# Interface mutations in an antibody Fv against archaeal eS24

The target is small ribosomal subunit protein eS24 from Archaea.

Target sequence: MNVDIISEEENPMLHRTDIRFETVHDEATPSRLSVRDSLAAKLDKASEEVVVHELNTKFGMRKTIGYAKVYDSAGDALDVEQDHMLERNKIGDDDA

Starting Fv, numbered sequentially along each chain: VH: EVKLHQSGAELVNPGASVKISCKAPGYTSTSLDREWVKQRPGHGLEWIGEIETSLGITNYNEKFKDKATFTADTSSNTAYMQLSSLTSDDSAVYYCAKVFMIYWGQGTTVTVSS VL: DIELTQSPSSMYASLGERVTITCKASQDIGKNFNWFQQKPGKSPKTLIYHADWLKDGVPSRFSGSGSGQDYSLIISSLEFEDMGIYYCLQQFTPPLTFGGGTKLELK

In silico complex, binder last:
């Protein structure tokens, strides 16, 4: 999975950076967690610091545009994010 | 800002072929994706297709699959479109774009003499 | 193929006026939608991607809205430099298709 950053907007008050990105992927629909992990690796962040908000895949084109919020720490994410968004970033077998 | 640089204008004879280059120097991502677009005078914009070399993918608009051929050189971050069997209907400005068509090249004018 | 019906095809507007250009898709395209500006002799310039995300460096007087089949580009207060042709694009499914364009001229 290849990840390209389109834009970054810092929000120091919330201890985060808002990221818009493209991912190019071999699978037709990437999992939210695989995208989160790839984005975290690209940014040299822990996966628990990255909250994927939106993924939108071009039909039949193996490209996805996305929106994520990247926090300074996992604690900062827990303080700001709504419960349903935190839950969506932990899909399937729970590794936490 | 990503800046795409295309090769210069072409004046060619009917029946010939032309090859247009599209380079993304400097600050580009690791993916080599390119969209290709045709614009005729007085006509709108038409998507020709795309190439993504990291996945070995090409997608052609059916209207252009016998007209256009996409290739790329990943070492130079350059994509190419070859147009074959040129006719006056192929006279147009051709653009490349990348990243969900957010970034565009400057265009290449192809003129097929009559 | 997905058709984009762009309205109006041309218009005149005054400086400072609020301008709205619309684009209707023949099916739901899930915000896979861009707006471009093109000036004579120039390449298209992206204004809006993903229906309502403003590209970096584009003036804040530009905004996008819409979802499903109905999309709008809004210029909150028209400036002289905003003259040109505006195009919409769907990227939901190949072939990618553009609207017919809206020529915006100063009144």
């Amino acid at each position: 999975m290849n990840v390209d950053i389109i834009s970054e907007e810092e929000n120091p008050m919330l201890h985060r950076t808002d990221i818009r990105f493209e991912t190019v992927h071999d699978e037709a629909t990437p999992s939210r967690l695989s995208v989160r992990d790839s984005l975290a690796a690209k940014l040299d962040k822990a996966s628990e610091e990255v909250v994927v908000h939106e993924l939108n895949t071009k039909f039949g084109m193996r490209k996805t545009i996305g929106y994520a919020k990247v926090y300074d720490s996992a604690g900062d994410a827990l303080d700001v994010e709504q419960d349903h968004m935190l839950e969506r970033n932990k899909i399937g077998d729970d590794d936490a | 800002e990503v800046k795409l640089h295309q090769s210069g204008a072409e004046l060619v004879n009917p029946g010939a072929s032309v090859k247009i280059s599209c380079k993304a120097p400097g600050y580009t991502s690791t993916s080599l994706d390119r969209e290709w677009v045709k614009q005729r005078p007085g006509h709108g914009l038409e998507w020709i297709g795309e190439i993504e070399t990291s996945l070995g993918i090409t997608n052609y608009n059916e209207k252009f699959k016998d007209k256009a051929t996409f290739t790329a050189d990943t070492s130079s971050n350059t994509a190419y479109m070859q147009l074959s069997s040129l006719t006056s209907d192929d006279s147009a400005v051709y653009y490349c774009a990348k990243v969900f068509m957010i970034y565009w090249g400057q265009g290449t004018t192809v003129t097929v003499s009559s | 193929d997905i058709e984009l019906t762009q309205s109006p095809s041309s218009m005149y507007a005054s400086l400072g006026e609020r301008v709205t250009i619309t684009c209707k898709a023949s099916q739901d395209i899930g915000k896979n939608f861009n707006w471009f500006q093109q000036k004579p002799g120039k390449s298209p310039k992206t204004l809006i991607y993903h229906a309502d995300w403003l590209k970096d460096g584009v003036p804040s007087r530009f905004s996008g809205s819409g979802s499903g089949q109905d999309y709008s580009l809004i210029i909150s207060s028209l400036e002289f430099e905003d003259m040109g042709i505006y195009y919409c694009l769907q990227q939901f499914t190949p072939p990618l298709t553009f609207g017919g364009g809206t020529k915006l001229e100063l009144k």

All structures and binding outcomes here are predicted rather than measured.

## 1. VL Tyr49→Asn

In brief, the prediction for framework mutation VL Tyr49→Asn is much worse than for the starting design, the initial running best. Tyrosine lies against target strand residues Ile6, Arg20 and Ile65, whereas the candidate cannot be placed reliably. The small, polar asparagine probably cannot cover this largely nonpolar patch.

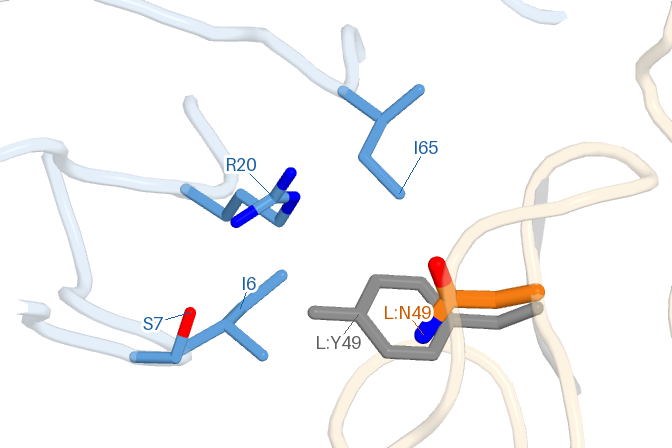
VL Tyr49→Asn is overlaid on the earlier pose, with the old side chain gray, the new one orange, and target Ile6, Ser7, Arg20 and Ile65 blue. Here and below, any dashes link polar atoms that lie close in one sampled model; some don't hold up in repeat predictions, and the text doesn't count them.

## 2. VH Val99→Ala

VH Val99→Ala, in CDR-H3, probably leaves predicted binding just as tight. Valine contacts target Ile6 and Glu22, while alanine only grazes Glu22, and VH Ile57 also leaves target Arg62. The valine methyl groups appear dispensable, but the running best is unchanged.

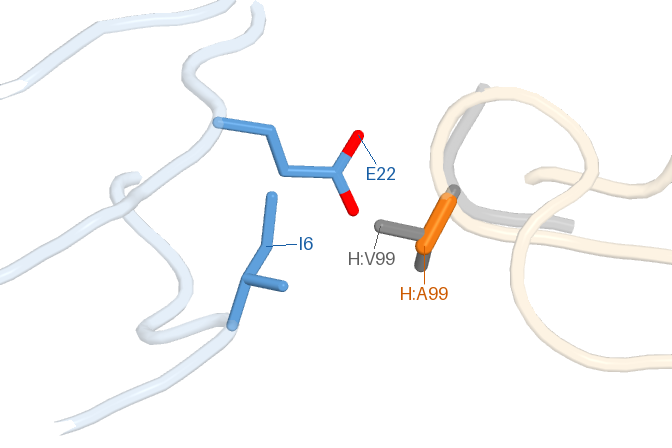
VH Val99→Ala is shown with target Ile6 and Glu22.

## 3. VL Thr93→Tyr

Predicted binding after VL Thr93→Tyr, in CDR-L3, is essentially unchanged. Both side chains rest against target loop residue Phe59, so the added ring finds no new partner. The hydrogen bond from VH Ser31 to target Asp4 also disappears. Threonine stays.

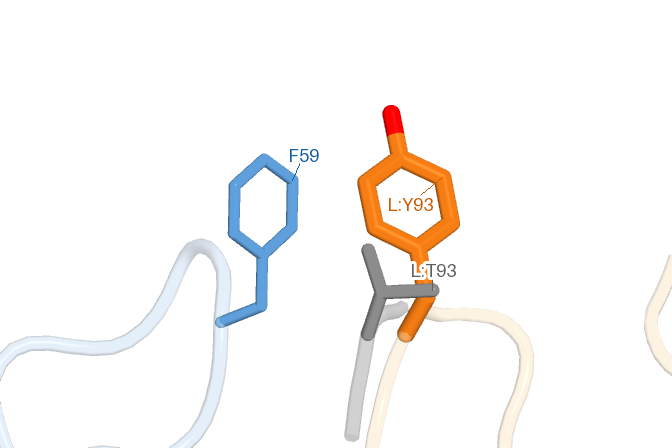
VL Thr93→Tyr is shown with target Phe59.

## 4. VH Ile57→Phe

VH Ile57→Phe, in CDR-H2, barely moves predicted binding. Isoleucine leans on target Arg62, but phenylalanine makes no persistent contact, and the VH Ser31 hydrogen bond is again absent. Neither interaction seems essential, and the mutation is not kept.

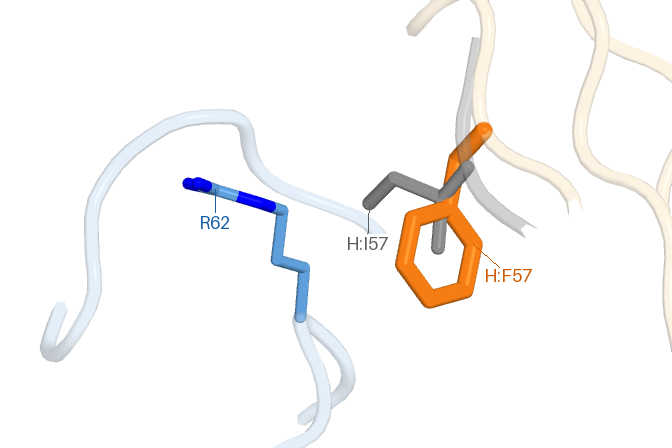
VH Ile57→Phe is shown with target Arg62.

## 5. VH Ile102→Pro

VH Ile102→Pro, in CDR-H3, is unfavorable for predicted binding and is rejected. Proline gives up the isoleucine's hydrophobic contact with target Ile6. VH Val99 also loses target Ile6 and Glu22, and VH Ser31 loses its hydrogen bond, while VH Met101 meets target Asp4. Losing cover over Ile6 is a likely cause, perhaps compounded by proline's constraint on the loop.

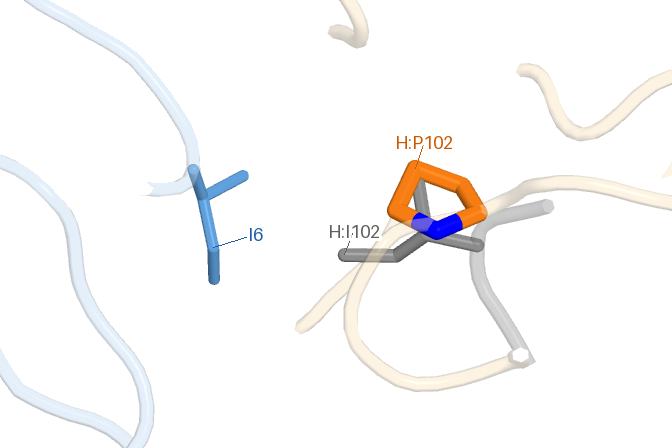
VH Ile102→Pro is shown with target Ile6.

## 6. VH Glu52→Trp, VL Asn32→Ile and VL Leu96→Arg

The prediction for VH Glu52→Trp, VL Asn32→Ile and VL Leu96→Arg together is, simply, much worse. The original residues respectively contact target Val24, hydrogen-bond to target Asn56 and contact target Met61. The candidate has no dependable binding geometry and is discarded. Added bulk, a lost polar partner or positive charge near target Lys58 could each contribute, but their effects cannot be separated.

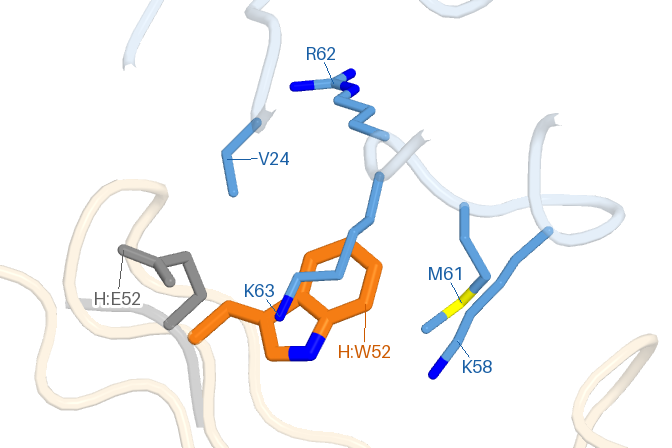
VH Glu52→Trp is shown with target Val24, Lys58, Met61, Arg62 and Lys63.

## 7. VH Ile57→Tyr, VH Ile102→Leu and VL Asn32→Tyr

Combining VH Ile57→Tyr, VH Ile102→Leu and VL Asn32→Tyr probably leaves modelled binding far weaker. The replaced residues meet target Arg62, Ile6 and Asn56, respectively, and the candidate settles into no credible arrangement. Like the previous candidate, it replaces VL Asn32 in CDR-L1, which makes that position a suspect without isolating it. The starting design remains the running best.

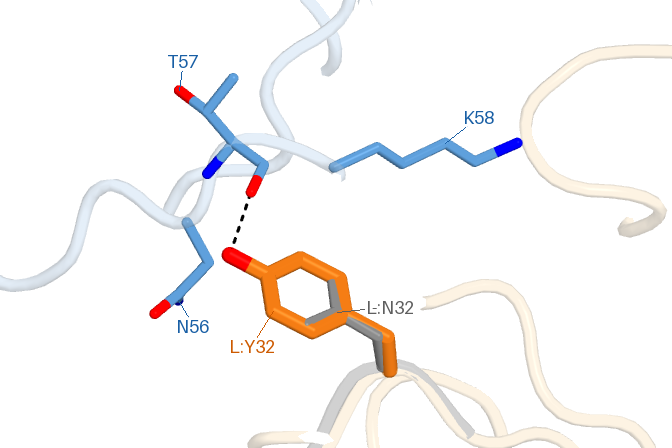
VL Asn32→Tyr is shown with target Asn56, Thr57 and Lys58.

## 8. VH Ser54→Thr

Computed binding after VH Ser54→Thr, in CDR-H2, is about the same. Serine only brushes target Val24, threonine makes no lasting contact, and the VH Ser31 hydrogen bond drops out. This peripheral position appears to gain nothing from a methyl group, and serine stays.

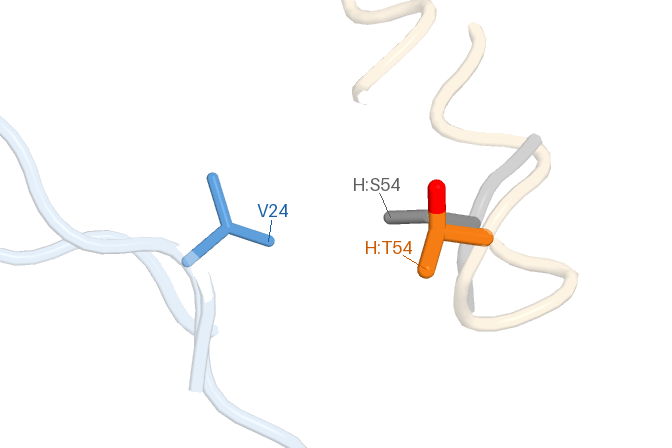
VH Ser54→Thr is shown with target Val24.

## 9. VL Asp56→Thr

VL Asp56→Thr, in CDR-L2, pushes predicted binding in neither direction. Aspartate skims target Ile6 and Ser7, and threonine skims only Ser7. With no salt bridge to lose, the charge probably matters little. The running best stands.

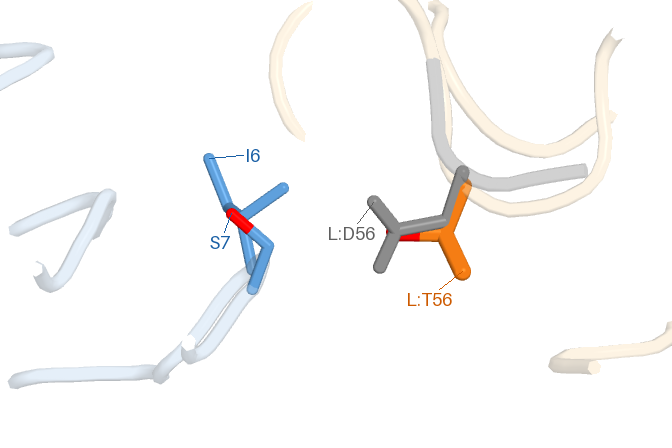
VL Asp56→Thr is shown with target Ile6 and Ser7.

## 10. VL His50→Met

VL His50→Met, in CDR-L2, has little effect on predicted binding. Methionine preserves contact with target Asn56 and Ile65 but lacks histidine's hydrogen bond to target Glu54. VH Ser31 switches its hydrogen bond from target Asp4 to Asn2, and VH Phe100 loses target Glu22 and Lys63. Filling this space may matter more than the polar bond. Histidine is retained.

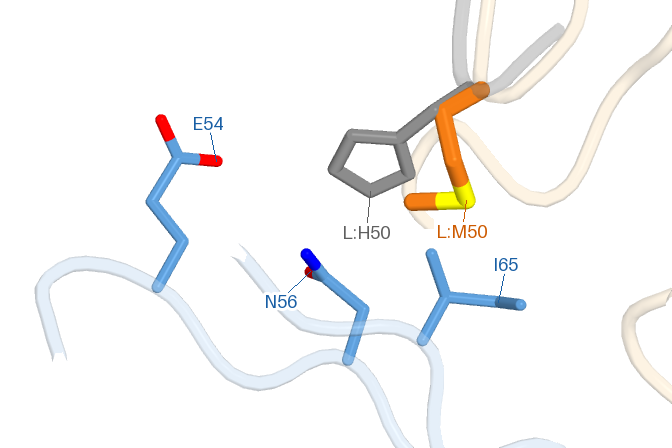
VL His50→Met is shown with target Glu54, Asn56 and Ile65.

## 11. VH Glu52→Leu

In a word, the prediction for VH Glu52→Leu, in CDR-H2, is better, and this candidate becomes the running best. Glutamate rests on nonpolar target Val24, whereas leucine lightly touches target Met61 and Lys63. VH Asp33 loses both its salt bridge to target Lys63 and its repulsive approach to target Glu22, and VH Ser31 loses its hydrogen bond. These contacts do not clearly explain the gain, although removing a carboxylate from a hydrophobic surface may help.

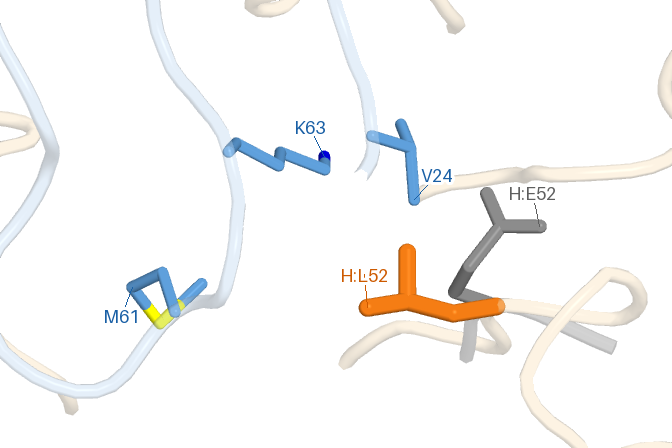
VH Glu52→Leu is shown with target Val24, Met61 and Lys63.

## 12. VL Leu96→Asp

VL Leu96→Asp, in CDR-L3, probably tightens predicted binding and joins VH Leu52 in the running best. Leucine by now only grazes target loop residue Lys58, while aspartate forms a salt bridge with it. VH Glu50 also pairs with that lysine, and VH Leu52 settles against target Met61 and Arg62. Charge pairing plausibly outweighs the losses, which are VH Leu55's contact with target His25 and the backbone-mediated hydrogen bonds from VH Tyr103 to target Ile6 and VL Gly30 to target Asn56.

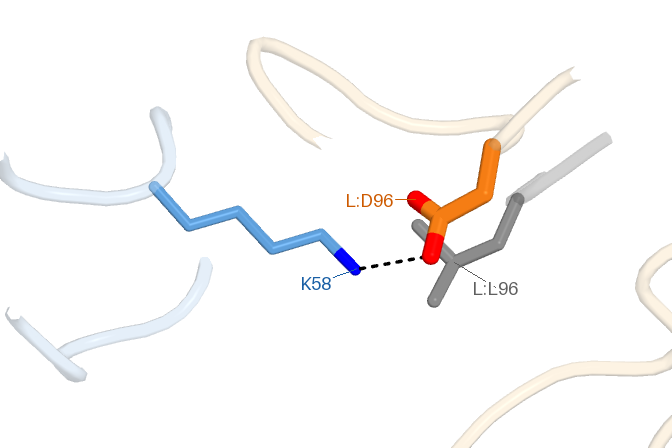
VL Leu96→Asp is shown with target Lys58.

## 13. VH Val99→Ala, VL Gln91→Asn and VL Phe92→Gly

Predicted binding after VH Val99→Ala, VL Gln91→Asn and VL Phe92→Gly is improved, and all are carried forward. Alanine again trades valine's contacts with target Ile6 and Glu22 for a light touch on Glu22. In CDR-L3, asparagine brushes target Lys58 as glutamine does, and glycine keeps the backbone hydrogen bond to target Phe59, which needs no side chain.

Elsewhere, VH Leu32 comes to lie on target Asn2, Val3 and Asp4, while VH Ile57 leaves target Arg62 and VL His50 leaves target Ile65. Smaller side chains may let the Fv seat differently, but no single mutation can be credited. The alanine alone is neutral in the starting design.

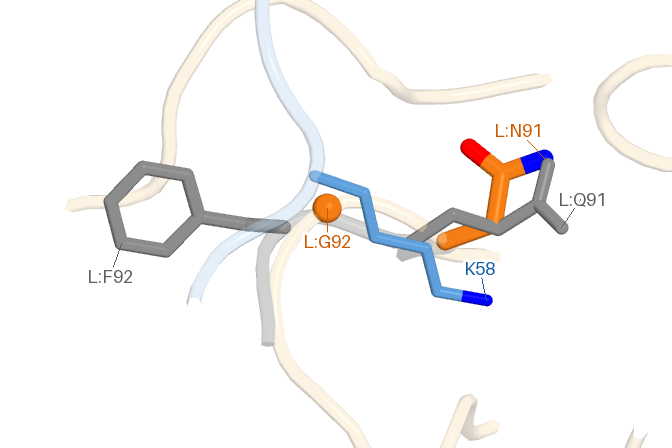
VL Phe92→Gly and VL Gln91→Asn are shown with target Lys58.

## 14. VH Ile102→Gln

VH Ile102→Gln pushes predicted binding sharply downward and is rejected. The polar glutamine scarcely reaches target Ile6, which isoleucine covers. VH Ser29 loses its hydrogen bond to target Asp4, and VH Leu32 leaves target Asn2 and Val3, although VH Leu55 and VL Gly30 recover their contacts with target His25 and Asn56. As with proline, weaker hydrophobic contact at Ile6 seems to unsettle neighboring interactions.

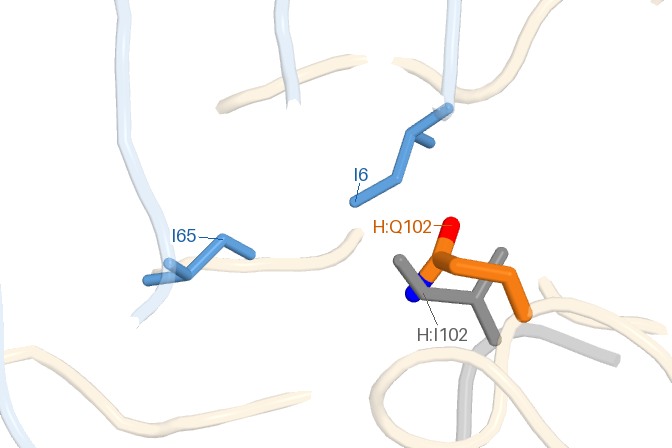
VH Ile102→Gln is shown with target Ile6 and Ile65.

## 15. VH Tyr103→Trp

VH Tyr103→Trp, in CDR-H3, is roughly neutral for predicted binding. In the running best, tyrosine once more hydrogen-bonds to the backbone of target Ile6, whereas tryptophan packs against that residue. The exchange appears even, and tyrosine stays.

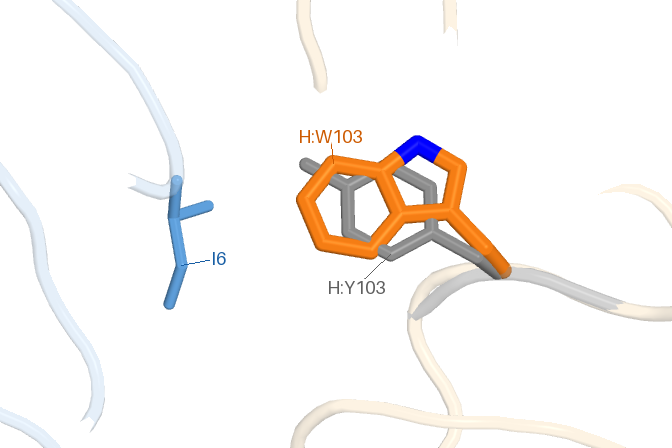
VH Tyr103→Trp is shown with target Ile6.

## 16. VL Tyr49→Arg

The prediction for VL Tyr49→Arg is, in short, much worse. Tyrosine still spans target Ile6, Arg20 and Ile65, and the candidate has no trustworthy placement. Arginine might repel Arg20, but neutral asparagine is also poorly tolerated, so loss of the aromatic ring is the likelier shared cause.

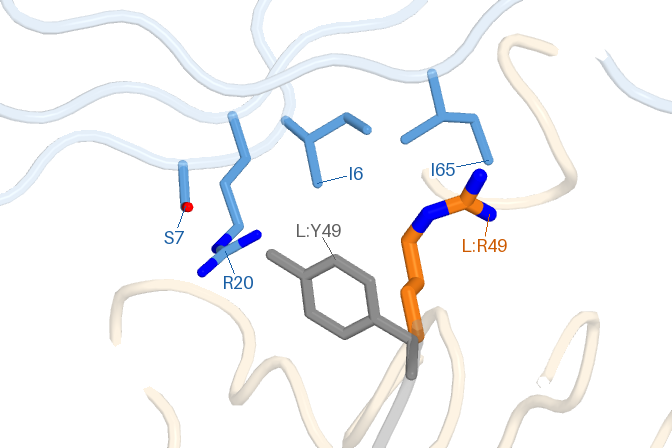
VL Tyr49→Arg is shown with target Ile6, Ser7, Arg20 and Ile65.

## Final design

Candidate 13 is the best overall, with a confidently modelled interface and far better predicted binding than the starting design. It carries VH Glu52→Leu and Val99→Ala, together with VL Gln91→Asn, Phe92→Gly and Leu96→Asp.

Final sequence: VH: EVKLHQSGAELVNPGASVKISCKAPGYTSTSLDREWVKQRPGHGLEWIGEILTSLGITNYNEKFKDKATFTADTSSNTAYMQLSSLTSDDSAVYYCAKAFMIYWGQGTTVTVSS VL: DIELTQSPSSMYASLGERVTITCKASQDIGKNFNWFQQKPGKSPKTLIYHADWLKDGVPSRFSGSGSGQDYSLIISSLEFEDMGIYYCLQNGTPPDTFGGGTKLELK

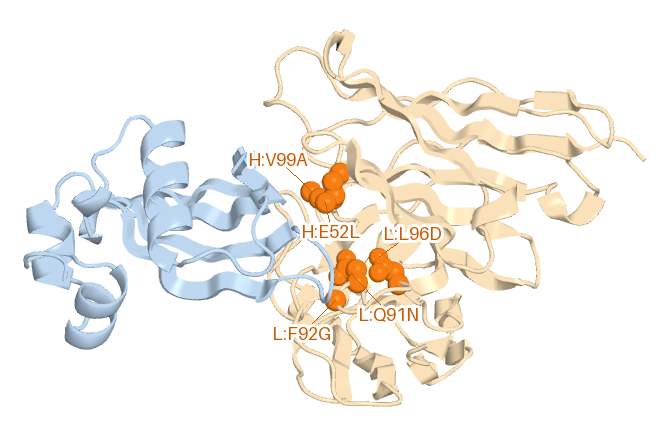
The final complex is shown with the target pale blue, the Fv pale orange and the side chains that differ from the start as orange spheres.

## What the predictions favor against eS24

The predictions favor hydrophobic cover over the target's strands, with aromatic VL Tyr49 across target Ile6, Arg20 and Ile65, and aliphatic VH Ile102 on Ile6. VH Phe100 and VL Trp53 also lie on target Ile65, and VH Leu32 spans the Asn2–Asp4 and Glu22–Val24 stretches, though these Fv positions are untested. Beside target Val24, leucine is preferred to glutamate at VH 52.

Target Lys58 and Lys63 suit acidic partners. VL Asp96 pairs with Lys58, VH Asp33 with Lys63, and VH Glu35 and Glu50 with both. Target Phe59 is held through the backbone of VL 92, where glycine suffices, and smaller residues at VH 99, VL 91 and VL 92 are favored as a set.

The predictions argue against asparagine or arginine at VL 49, against proline or glutamine at VH 102 and, less certainly, against replacing VL Asn32 or putting positive charge near target Lys58. The substitutions tested singly at VH 54, 57 and 103 and VL 50, 56 and 93 offer no predicted gain.